# Reading a nanobody interface on a HicB family protein

The target is a HicB family protein from Synergistota, and the sequence shown may be just one domain of it. The binder is a nanobody, a single antibody domain with three variable loops, CDR1 to CDR3, on a supporting framework.

Target sequence: MEKEYVYPAVLAFGYDEGRLWAANFVGLSGCWVEGEDREDVIKRAPEVLKEYLKCCIEAEWPIPGPPKADDLEAADVGEVIIVKCRI

Starting nanobody: QVQLQESGGGLVQAGGSLRLSCAASGNIYSLHMVGWYRQAPGKEREFVAAIFFRGVTMYADSVKGRFTISRDNAKNTVYLQMNSLKPEDTAVYYCASLSDGYWGQGTQVTVSS

Predicted starting complex, target first:
Amino acid sequence: MEKEYVYPAVLAFGYDEGRLWAANFVGLSGCWVEGEDREDVIKRAPEVLKEYLKCCIEAEWPIPGPPKADDLEAADVGEVIIVKCRI
Amino acid sequence: QVQLQESGGGLVQAGGSLRLSCAASGNIYSLHMVGWYRQAPGKEREFVAAIFFRGVTMYADSVKGRFTISRDNAKNTVYLQMNSLKPEDTAVYYCASLSDGYWGQGTQVTVSS
Repeated sequence: MEKEYVYPAVLAFGYDEGRLWAANFVGLSGCWVEGEDREDVIKRAPEVLKEYLKCCIEAEWPIPGPPKADDLEAADVGEVIIVKCRI
Repeated sequence: QVQLQESGGGLVQAGGSLRLSCAASGNIYSLHMVGWYRQAPGKEREFVAAIFFRGVTMYADSVKGRFTISRDNAKNTVYLQMNSLKPEDTAVYYCASLSDGYWGQGTQVTVSS
């Protein structure tokens, strides 16, 4: 049975000398999407999350639950987007 | 467009070592999530190891302690150091850019007893 995963990511501009957009999955160490185009980063984020979580499952790493919205408010460095994938 | 090329495969005796290389060309962000997978004849492809942003690594249980994944950003290359090789490690090894979905063509590793 497929399972749905729903995680927030912080979407911001200014990475790599102010040239790149990035979506940072706070709490998922190493899970990061970047690119020159904002909409492209958003479009790729579900597949990047999916591949990251598949690796966690195969490596038998515990998958951290998504952070609370209040915790992300304190980051104050960008827009929070909600990313879904099914595995 | 990203292109990935594996190298370093070959024939080795059990207990030996090999180092695989995955050379990438293309967009810089495709280096952030790279995985190694393998497929033996008659079996499904299986995960071996991955390296993520800031050097976070993951390994399949079957290779933990024997294999090490690493990345050299200056050379745009990811390595898989394989030690204490077993006949069960015999497979075609593929690298993949997980952020982009691109795969290499594979390199054969054969471990003889």

The site combines a helical surface of the target, including Arg44, Val48, Tyr52, Cys55 and Ala59, with a strand running from Trp32 to Gly35 and loop residues such as Ser29, Gly30 and Trp61. Numbering is sequential along each chain and follows no antibody scheme.

All structures and binding changes described here are a model's predictions, not measurements. Each design is made from, and compared with, the best one so far, called the template.

## 1. F53R

Q: The binder's Phe53, in CDR2, rests against target Gly30 and Trp32 and shares a backbone hydrogen bond with Gly30. What happens when it becomes arginine?

A: Predicted binding is greatly reduced, and the template stays. The model cannot place this variant reliably. In this template, the flat ring may supply support that a flexible, charged chain does not replace.

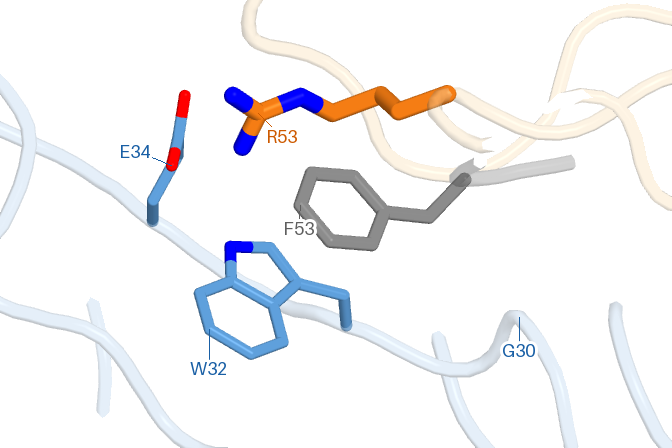
F53R is laid onto the template's pose near target Gly30, Trp32 and Glu34, with the old side chain gray, the new one orange and target residues blue. The close-ups each come from a single predicted structure, whose polar contacts are dashed; the text follows the consensus of the predictions, so the two can differ.

## 2. A50L and F53V

Q: In CDR2, the binder's Ala50 only grazes target Cys55, while its Phe53 meets target Gly30 and Trp32. How do leucine at 50 and valine at 53 fare together?

A: The pair is strongly disfavored by the calculation and is dropped. No dependable pose emerges. Leucine may crowd its neighbors, or valine may be too short to reach the tryptophan, but the effects cannot be separated.

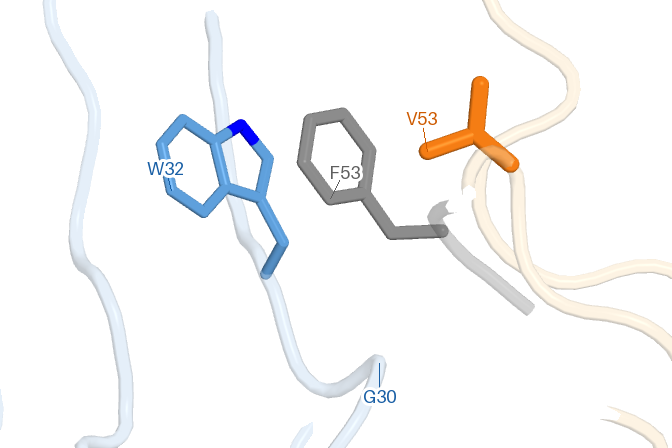
F53V is overlaid on the template's pose beside target Gly30 and Trp32.

## 3. V56L

Q: The binder's Val56, in CDR2, sits against target Ser29, Gly30 and Trp61. What does the slightly longer leucine do?

A: This design is predicted to bind more weakly, so valine stays. Its placement is uncertain. Both residues are hydrophobic, which suggests a matter of shape: valine branches close to the backbone and may fit these loops more compactly.

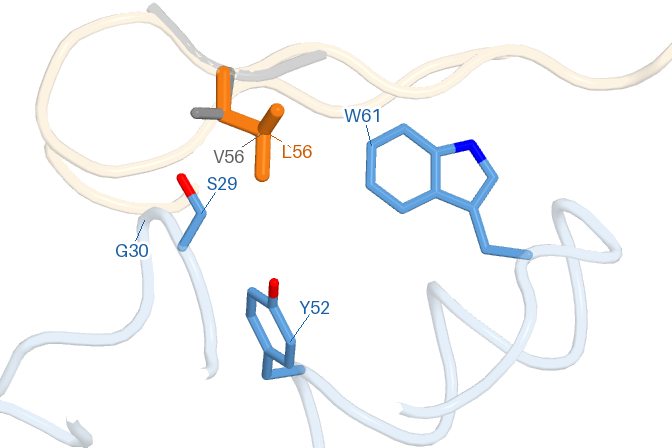
V56L is shown with target Ser29, Gly30, Tyr52 and Trp61.

## 4. Y29F

Q: In CDR1, the binder's Tyr29 lies along target Glu34 and Gly35. What follows from removing its hydroxyl with Y29F?

A: The edit is expected to reduce affinity and is not kept. The model settles on no clear arrangement. The hydroxyl may suit this polar part of the target, although the template shows no hydrogen bond from it to confirm that.

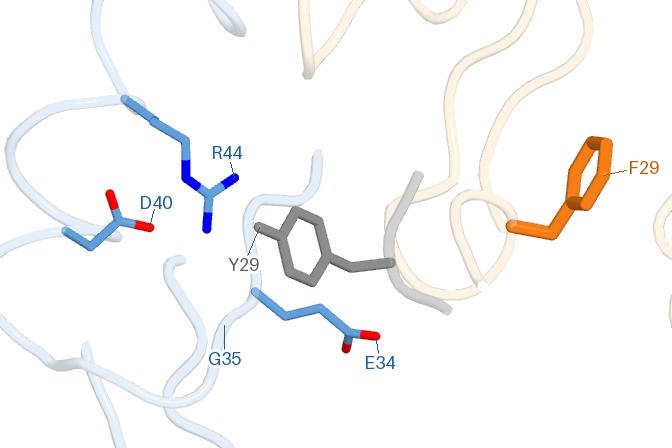
Y29F is superimposed on the template's pose near target Glu34, Gly35, Asp40 and Arg44.

## 5. Y59F

Q: The binder's Tyr59, in CDR2, only brushes target Ala59. What does the same tyrosine-to-phenylalanine edit do here?

A: Predicted binding is essentially unchanged, and the template keeps its tyrosine. Phenylalanine makes the same faint contact, so this hydroxyl probably contributes little to the interface.

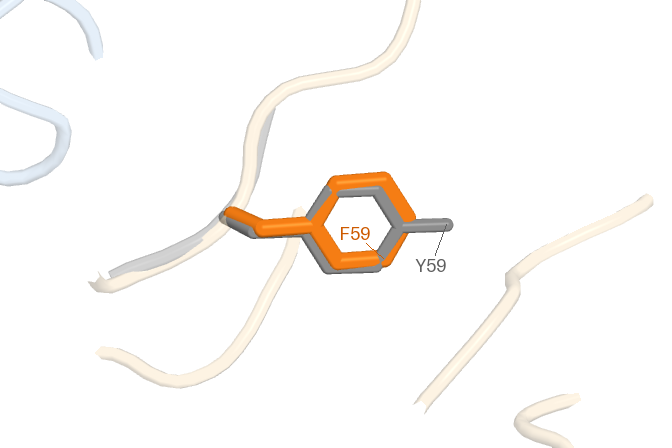
Y59F is shown with no target residue close enough to be drawn.

## 6. F52Y

Q: The binder's Phe52, in CDR2, nestles against target Gly30, Tyr52 and Cys55. How does adding a hydroxyl to its ring play out?

A: The variant is predicted to bind far more weakly and is set aside. It has no trustworthy pose. The ring's surroundings are largely nonpolar, and a hydroxyl may find neither room nor a hydrogen-bond partner there.

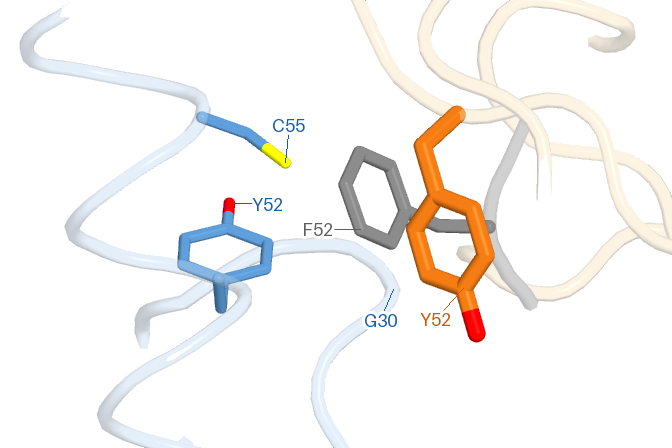
F52Y is shown beside target Gly30, Tyr52 and Cys55.

## 7. F52G

Q: Glycine removes the side chain of the binder's Phe52 altogether. What is the effect at target Gly30, Tyr52 and Cys55, which the ring touches?

A: The edit is expected to hurt severely, so phenylalanine remains. The model cannot dock the variant with confidence. Losing the ring probably leaves a gap between the target's loop and helix, and glycine may also loosen CDR2.

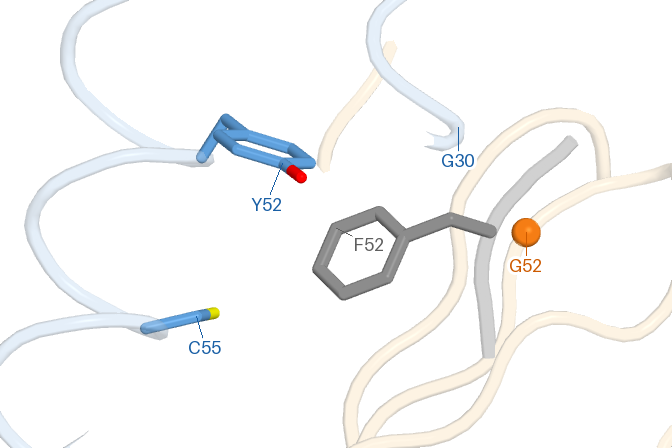
F52G is laid onto the template's pose with target Gly30, Tyr52 and Cys55.

## 8. F52I and T57A

Q: Isoleucine replaces the binder's Phe52 at target Gly30, Tyr52 and Cys55, and alanine replaces its Thr57, a CDR2 residue that skims target Trp61. What results?

A: Predicted binding falls steeply, and neither edit is kept. The pose is unresolved. Isoleucine is hydrophobic but lacks a flat aromatic face, a plausible cause, though T57A may share responsibility.

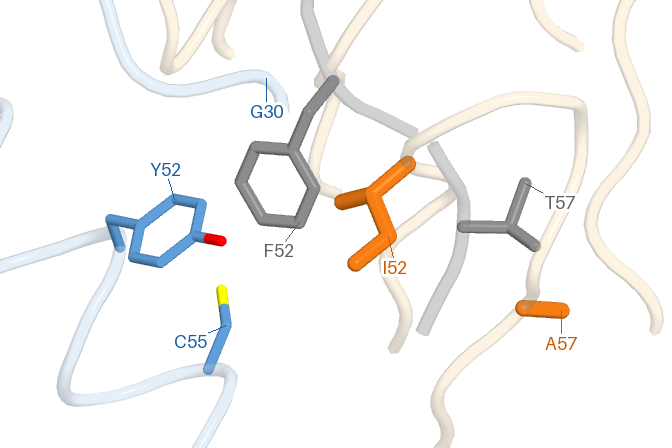
F52I and T57A are shown with target Gly30, Tyr52 and Cys55.

## 9. A50Q and F53M

Q: The binder's Ala50, at the margin of target Cys55, becomes glutamine, and its Phe53, against target Gly30 and Trp32, becomes methionine. How does this combination do?

A: The calculation disfavors it heavily, leaving the template as it is. No reliable complex is predicted. As in design 2, position 50 grows while position 53 loses its ring, and either change could be responsible.

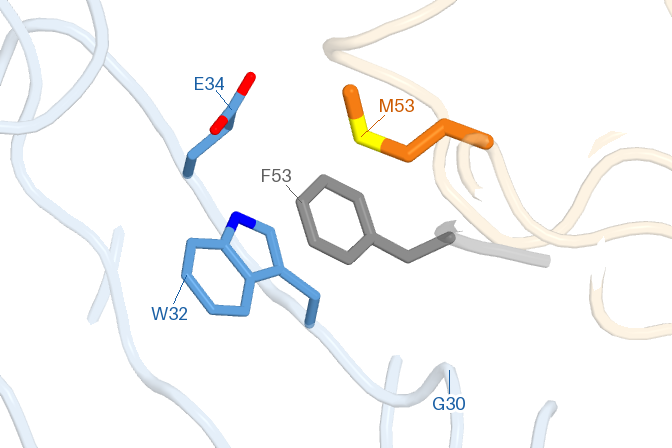
F53M is overlaid on the template's pose near target Gly30, Trp32 and Glu34.

## 10. S99R

Q: The binder's Ser99, in CDR3, makes only glancing contact with target Val48. What does arginine do in its place?

A: It is expected to reduce affinity and is not adopted. The variant's position on the target is uncertain. Arginine may be too long for the space, or its positive charge may sit poorly near target Arg44.

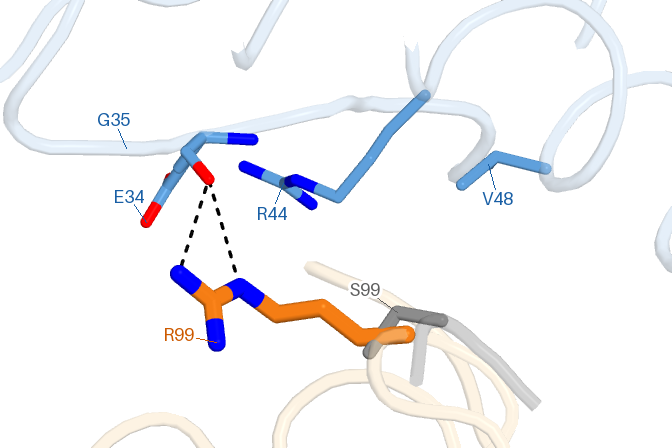
S99R is shown among target Glu34, Gly35, Arg44 and Val48.

## 11. Y29A and M58E

Q: The binder's Tyr29, along target Glu34 and Gly35, becomes alanine. Its Met58, a CDR2 residue touching target Tyr52, Cys55, Cys56, Ala59 and Trp61, becomes glutamate. What is the combined effect?

A: This design is predicted to bind much more weakly and is discarded. The model finds no convincing pose. One edit removes a ring and the other brings a charge into a hydrophobic patch, so both are plausible causes.

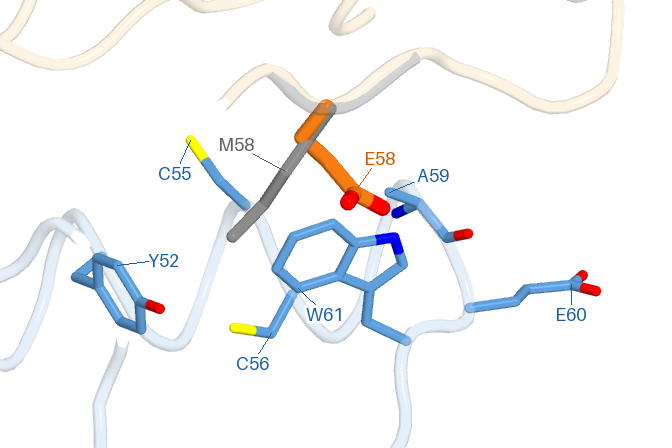
M58E is superimposed on the template's pose among target Tyr52, Cys55, Cys56, Ala59, Glu60 and Trp61.

## 12. F52P

Q: How does proline serve in place of the binder's Phe52, the ring against target Gly30, Tyr52 and Cys55?

A: Predicted binding drops sharply, and the template stands. No pose can be trusted. Proline's small ring probably cannot cover the same surface, and its constrained backbone may distort CDR2.

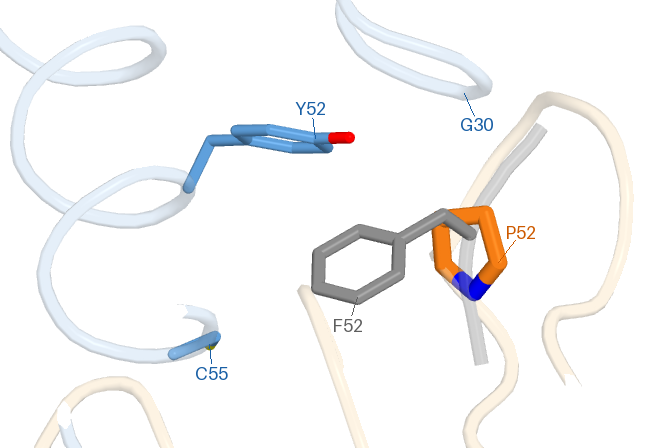
F52P is shown next to target Gly30, Tyr52 and Cys55.

## 13. S99N

Q: The binder's Ser99 has just its light contact with target Val48. What happens with asparagine there?

A: Predicted binding is greatly improved, and this design becomes the template. Asn99 hydrogen-bonds to the backbone of target Glu34, while its own backbone bonds to target Arg44. Elsewhere, the binder's Tyr29 gains contact with target Leu20, and its His32 loses some close contact with target Glu34.

The short, neutral amide probably has the right reach to link CDR3 to the target's strand, without arginine's bulk or charge.

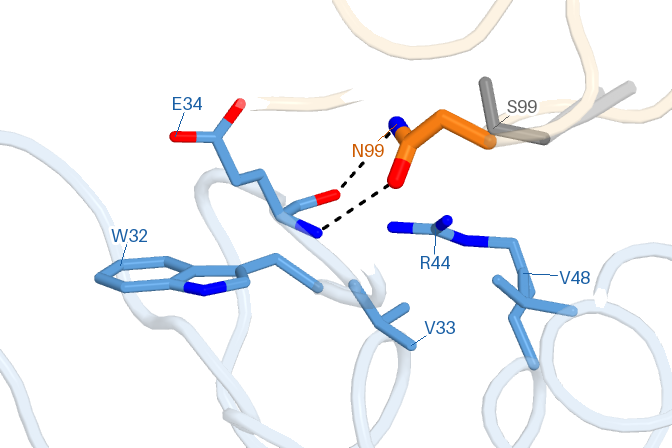
S99N is shown with target Trp32, Val33, Glu34, Arg44 and Val48.

## 14. L31I and F53R

Q: The binder's Leu31, in CDR1, has no stable target contact and becomes isoleucine. Its Phe53, now touching target Gly30, Trp32 and Glu34, becomes arginine. How does the pair fare on the Asn99 template?

A: The calculation favors it, and both edits enter the template. Arg53 forms salt bridges with target Asp16 and Glu34, keeps the backbone hydrogen bond to Gly30, and still lies against Gly30 and Trp32. Ile31 makes no lasting target contact.

The salt bridges are an attractive explanation, yet F53R alone is strongly disfavored in design 1. Asn99 may steady the complex enough for arginine to reach its partners, or Ile31 may help indirectly. Neither edit can take sole credit, and an edit's effect can depend on the rest of the binder.

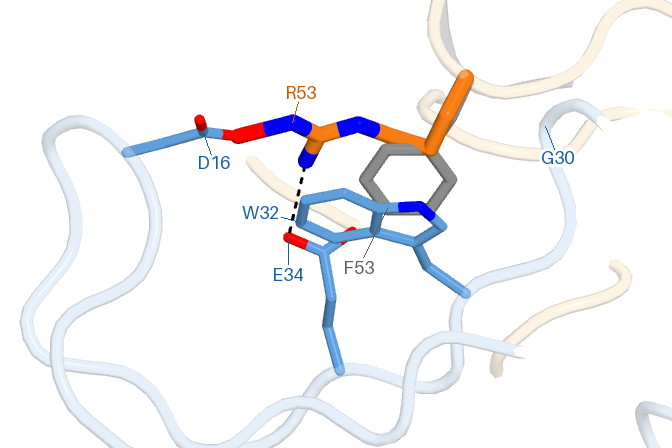
F53R is shown with target Asp16, Gly30, Trp32 and Glu34.

## 15. G55D

Q: The binder's Gly55, in CDR2, has no persistent contact with the target. What does aspartate change?

A: The edit is expected to enhance affinity and joins the template. Asp55 has no persistent target contact either, so contacts do not explain the gain. An influence on the loop's shape is one possibility.

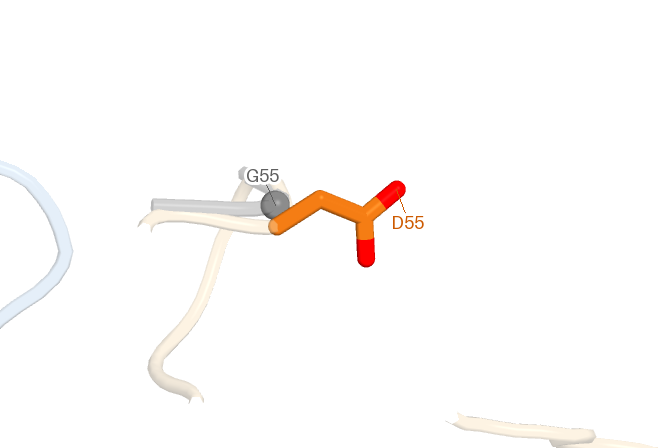
G55D is shown without target residues, as none is near enough to be drawn.

## 16. M33W and F52L

Q: The binder's Met33, in CDR1, now touches target Cys31, Trp32 and Val48, and its Phe52 meets target Gly30, Tyr52 and Cys55. What do tryptophan at 33 and leucine at 52 produce?

A: The pair is predicted to bind far more weakly and is not kept. Trp33 contacts target Val48, Glu51 and Tyr52, giving up Cys31 and Trp32, while Leu52 no longer reaches target Cys55. The binder's Arg53 loses its backbone bond to target Gly30, and its Met58 loses target Cys56 and Ala59.

These scattered losses suggest that the binder shifts, whether because of the bulkier tryptophan, the smaller leucine or both.

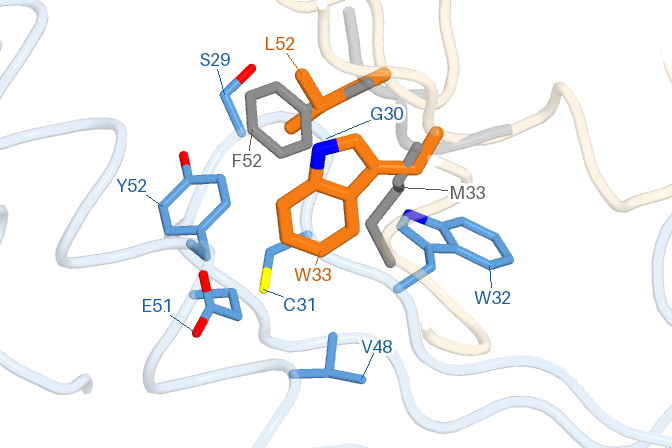
M33W and F52L are shown with target Ser29, Gly30, Cys31, Trp32, Val48, Glu51 and Tyr52.

## 17. Y29F and F52V

Q: The binder's Tyr29, now against target Leu20, Glu34 and Gly35, becomes phenylalanine. Its Phe52, at target Gly30, Tyr52 and Cys55, becomes valine. Where does that lead?

A: Predicted binding is much reduced, so the template is retained. The model offers no firm placement. Y29F is disfavored alone in design 4, and valine probably underfills the ring's space, so both may contribute.

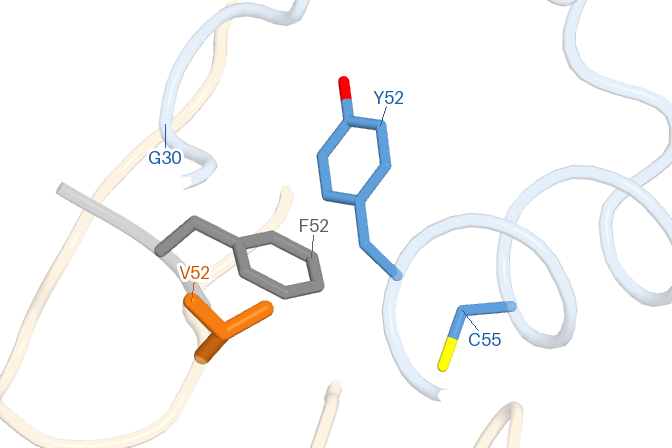
F52V is shown beside target Gly30, Tyr52 and Cys55.

## 18. M58K

Q: The binder's Met58 spans target Tyr52, Cys55, Cys56, Ala59 and Trp61. How does lysine, another long and flexible residue, compare?

A: The edit is expected to hurt, and methionine stays. Lys58 retains only target Cys56, and the binder's Val56 loses contact with target Trp61. This hydrophobic patch probably accommodates a charged tip poorly, which also fits the glutamate in design 11.

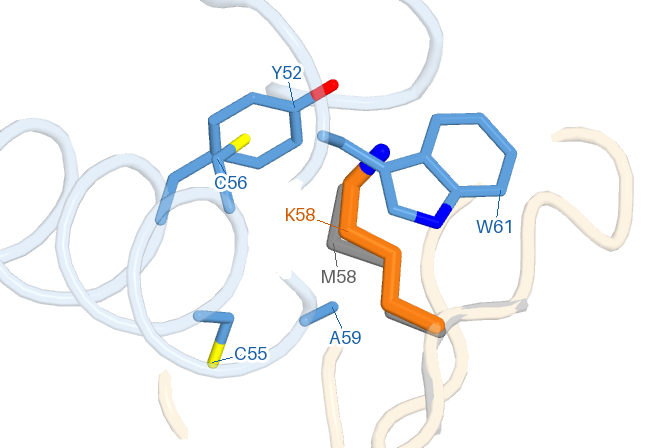
M58K is shown among target Tyr52, Cys55, Cys56, Ala59 and Trp61.

## What the target wants from a binder

The best design is design 15, carrying L31I, F53R, G55D and S99N. It is predicted to bind much more tightly than the starting nanobody, and its interface is modelled with confidence.

Final nanobody: QVQLQESGGGLVQAGGSLRLSCAASGNIYSIHMVGWYRQAPGKEREFVAAIFRRDVTMYADSVKGRFTISRDNAKNTVYLQMNSLKPEDTAVYYCASLNDGYWGQGTQVTVSS

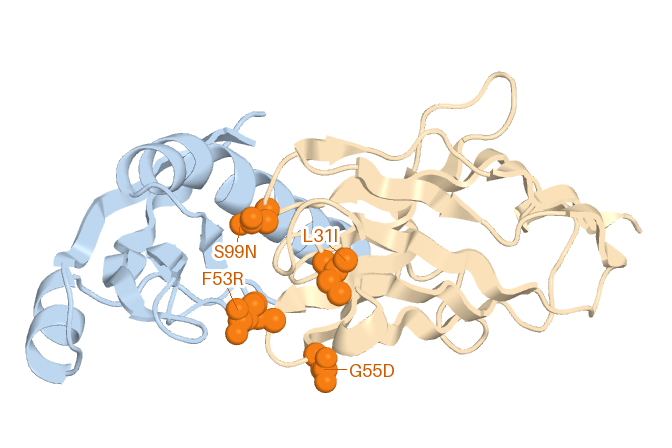
The final complex has the target in pale blue and the binder in pale orange, with side chains that differ from the start as orange spheres.

The predictions favor a closely fitted hydrophobic center. The binder's Phe52 lies against target Gly30, Tyr52 and Cys55, and every design replacing it is strongly disfavored. The binder's Met58 covers the neighboring helix and target Trp61, its compact Val56 meets target Ser29 and Trp61, and its Met33 reaches target Cys31, Trp32 and Val48. From the framework, Phe47 touches target Cys55 and Glu58, and Lys64 hydrogen-bonds to the backbone of target Ala59, though neither is tested by an edit.

Around target Glu34, the predictions favor well-placed polar groups. The binder's Asn99 gives the clearest gain, alongside a hydrogen bond from its His32 and the ring of its Tyr29. The binder's Arg53 pairs with target Asp16 and Glu34, but is favored only in the company of Asn99 and Ile31. Aspartate at binder position 55 is favored for reasons the contacts leave open.

On the binder, the predictions argue against replacing Phe52, putting a charge at 58, lengthening Val56 to leucine, removing the hydroxyl of Tyr29 or placing arginine at 99. Larger residues at 33 and 50 are also suspect, though they appear only in paired edits.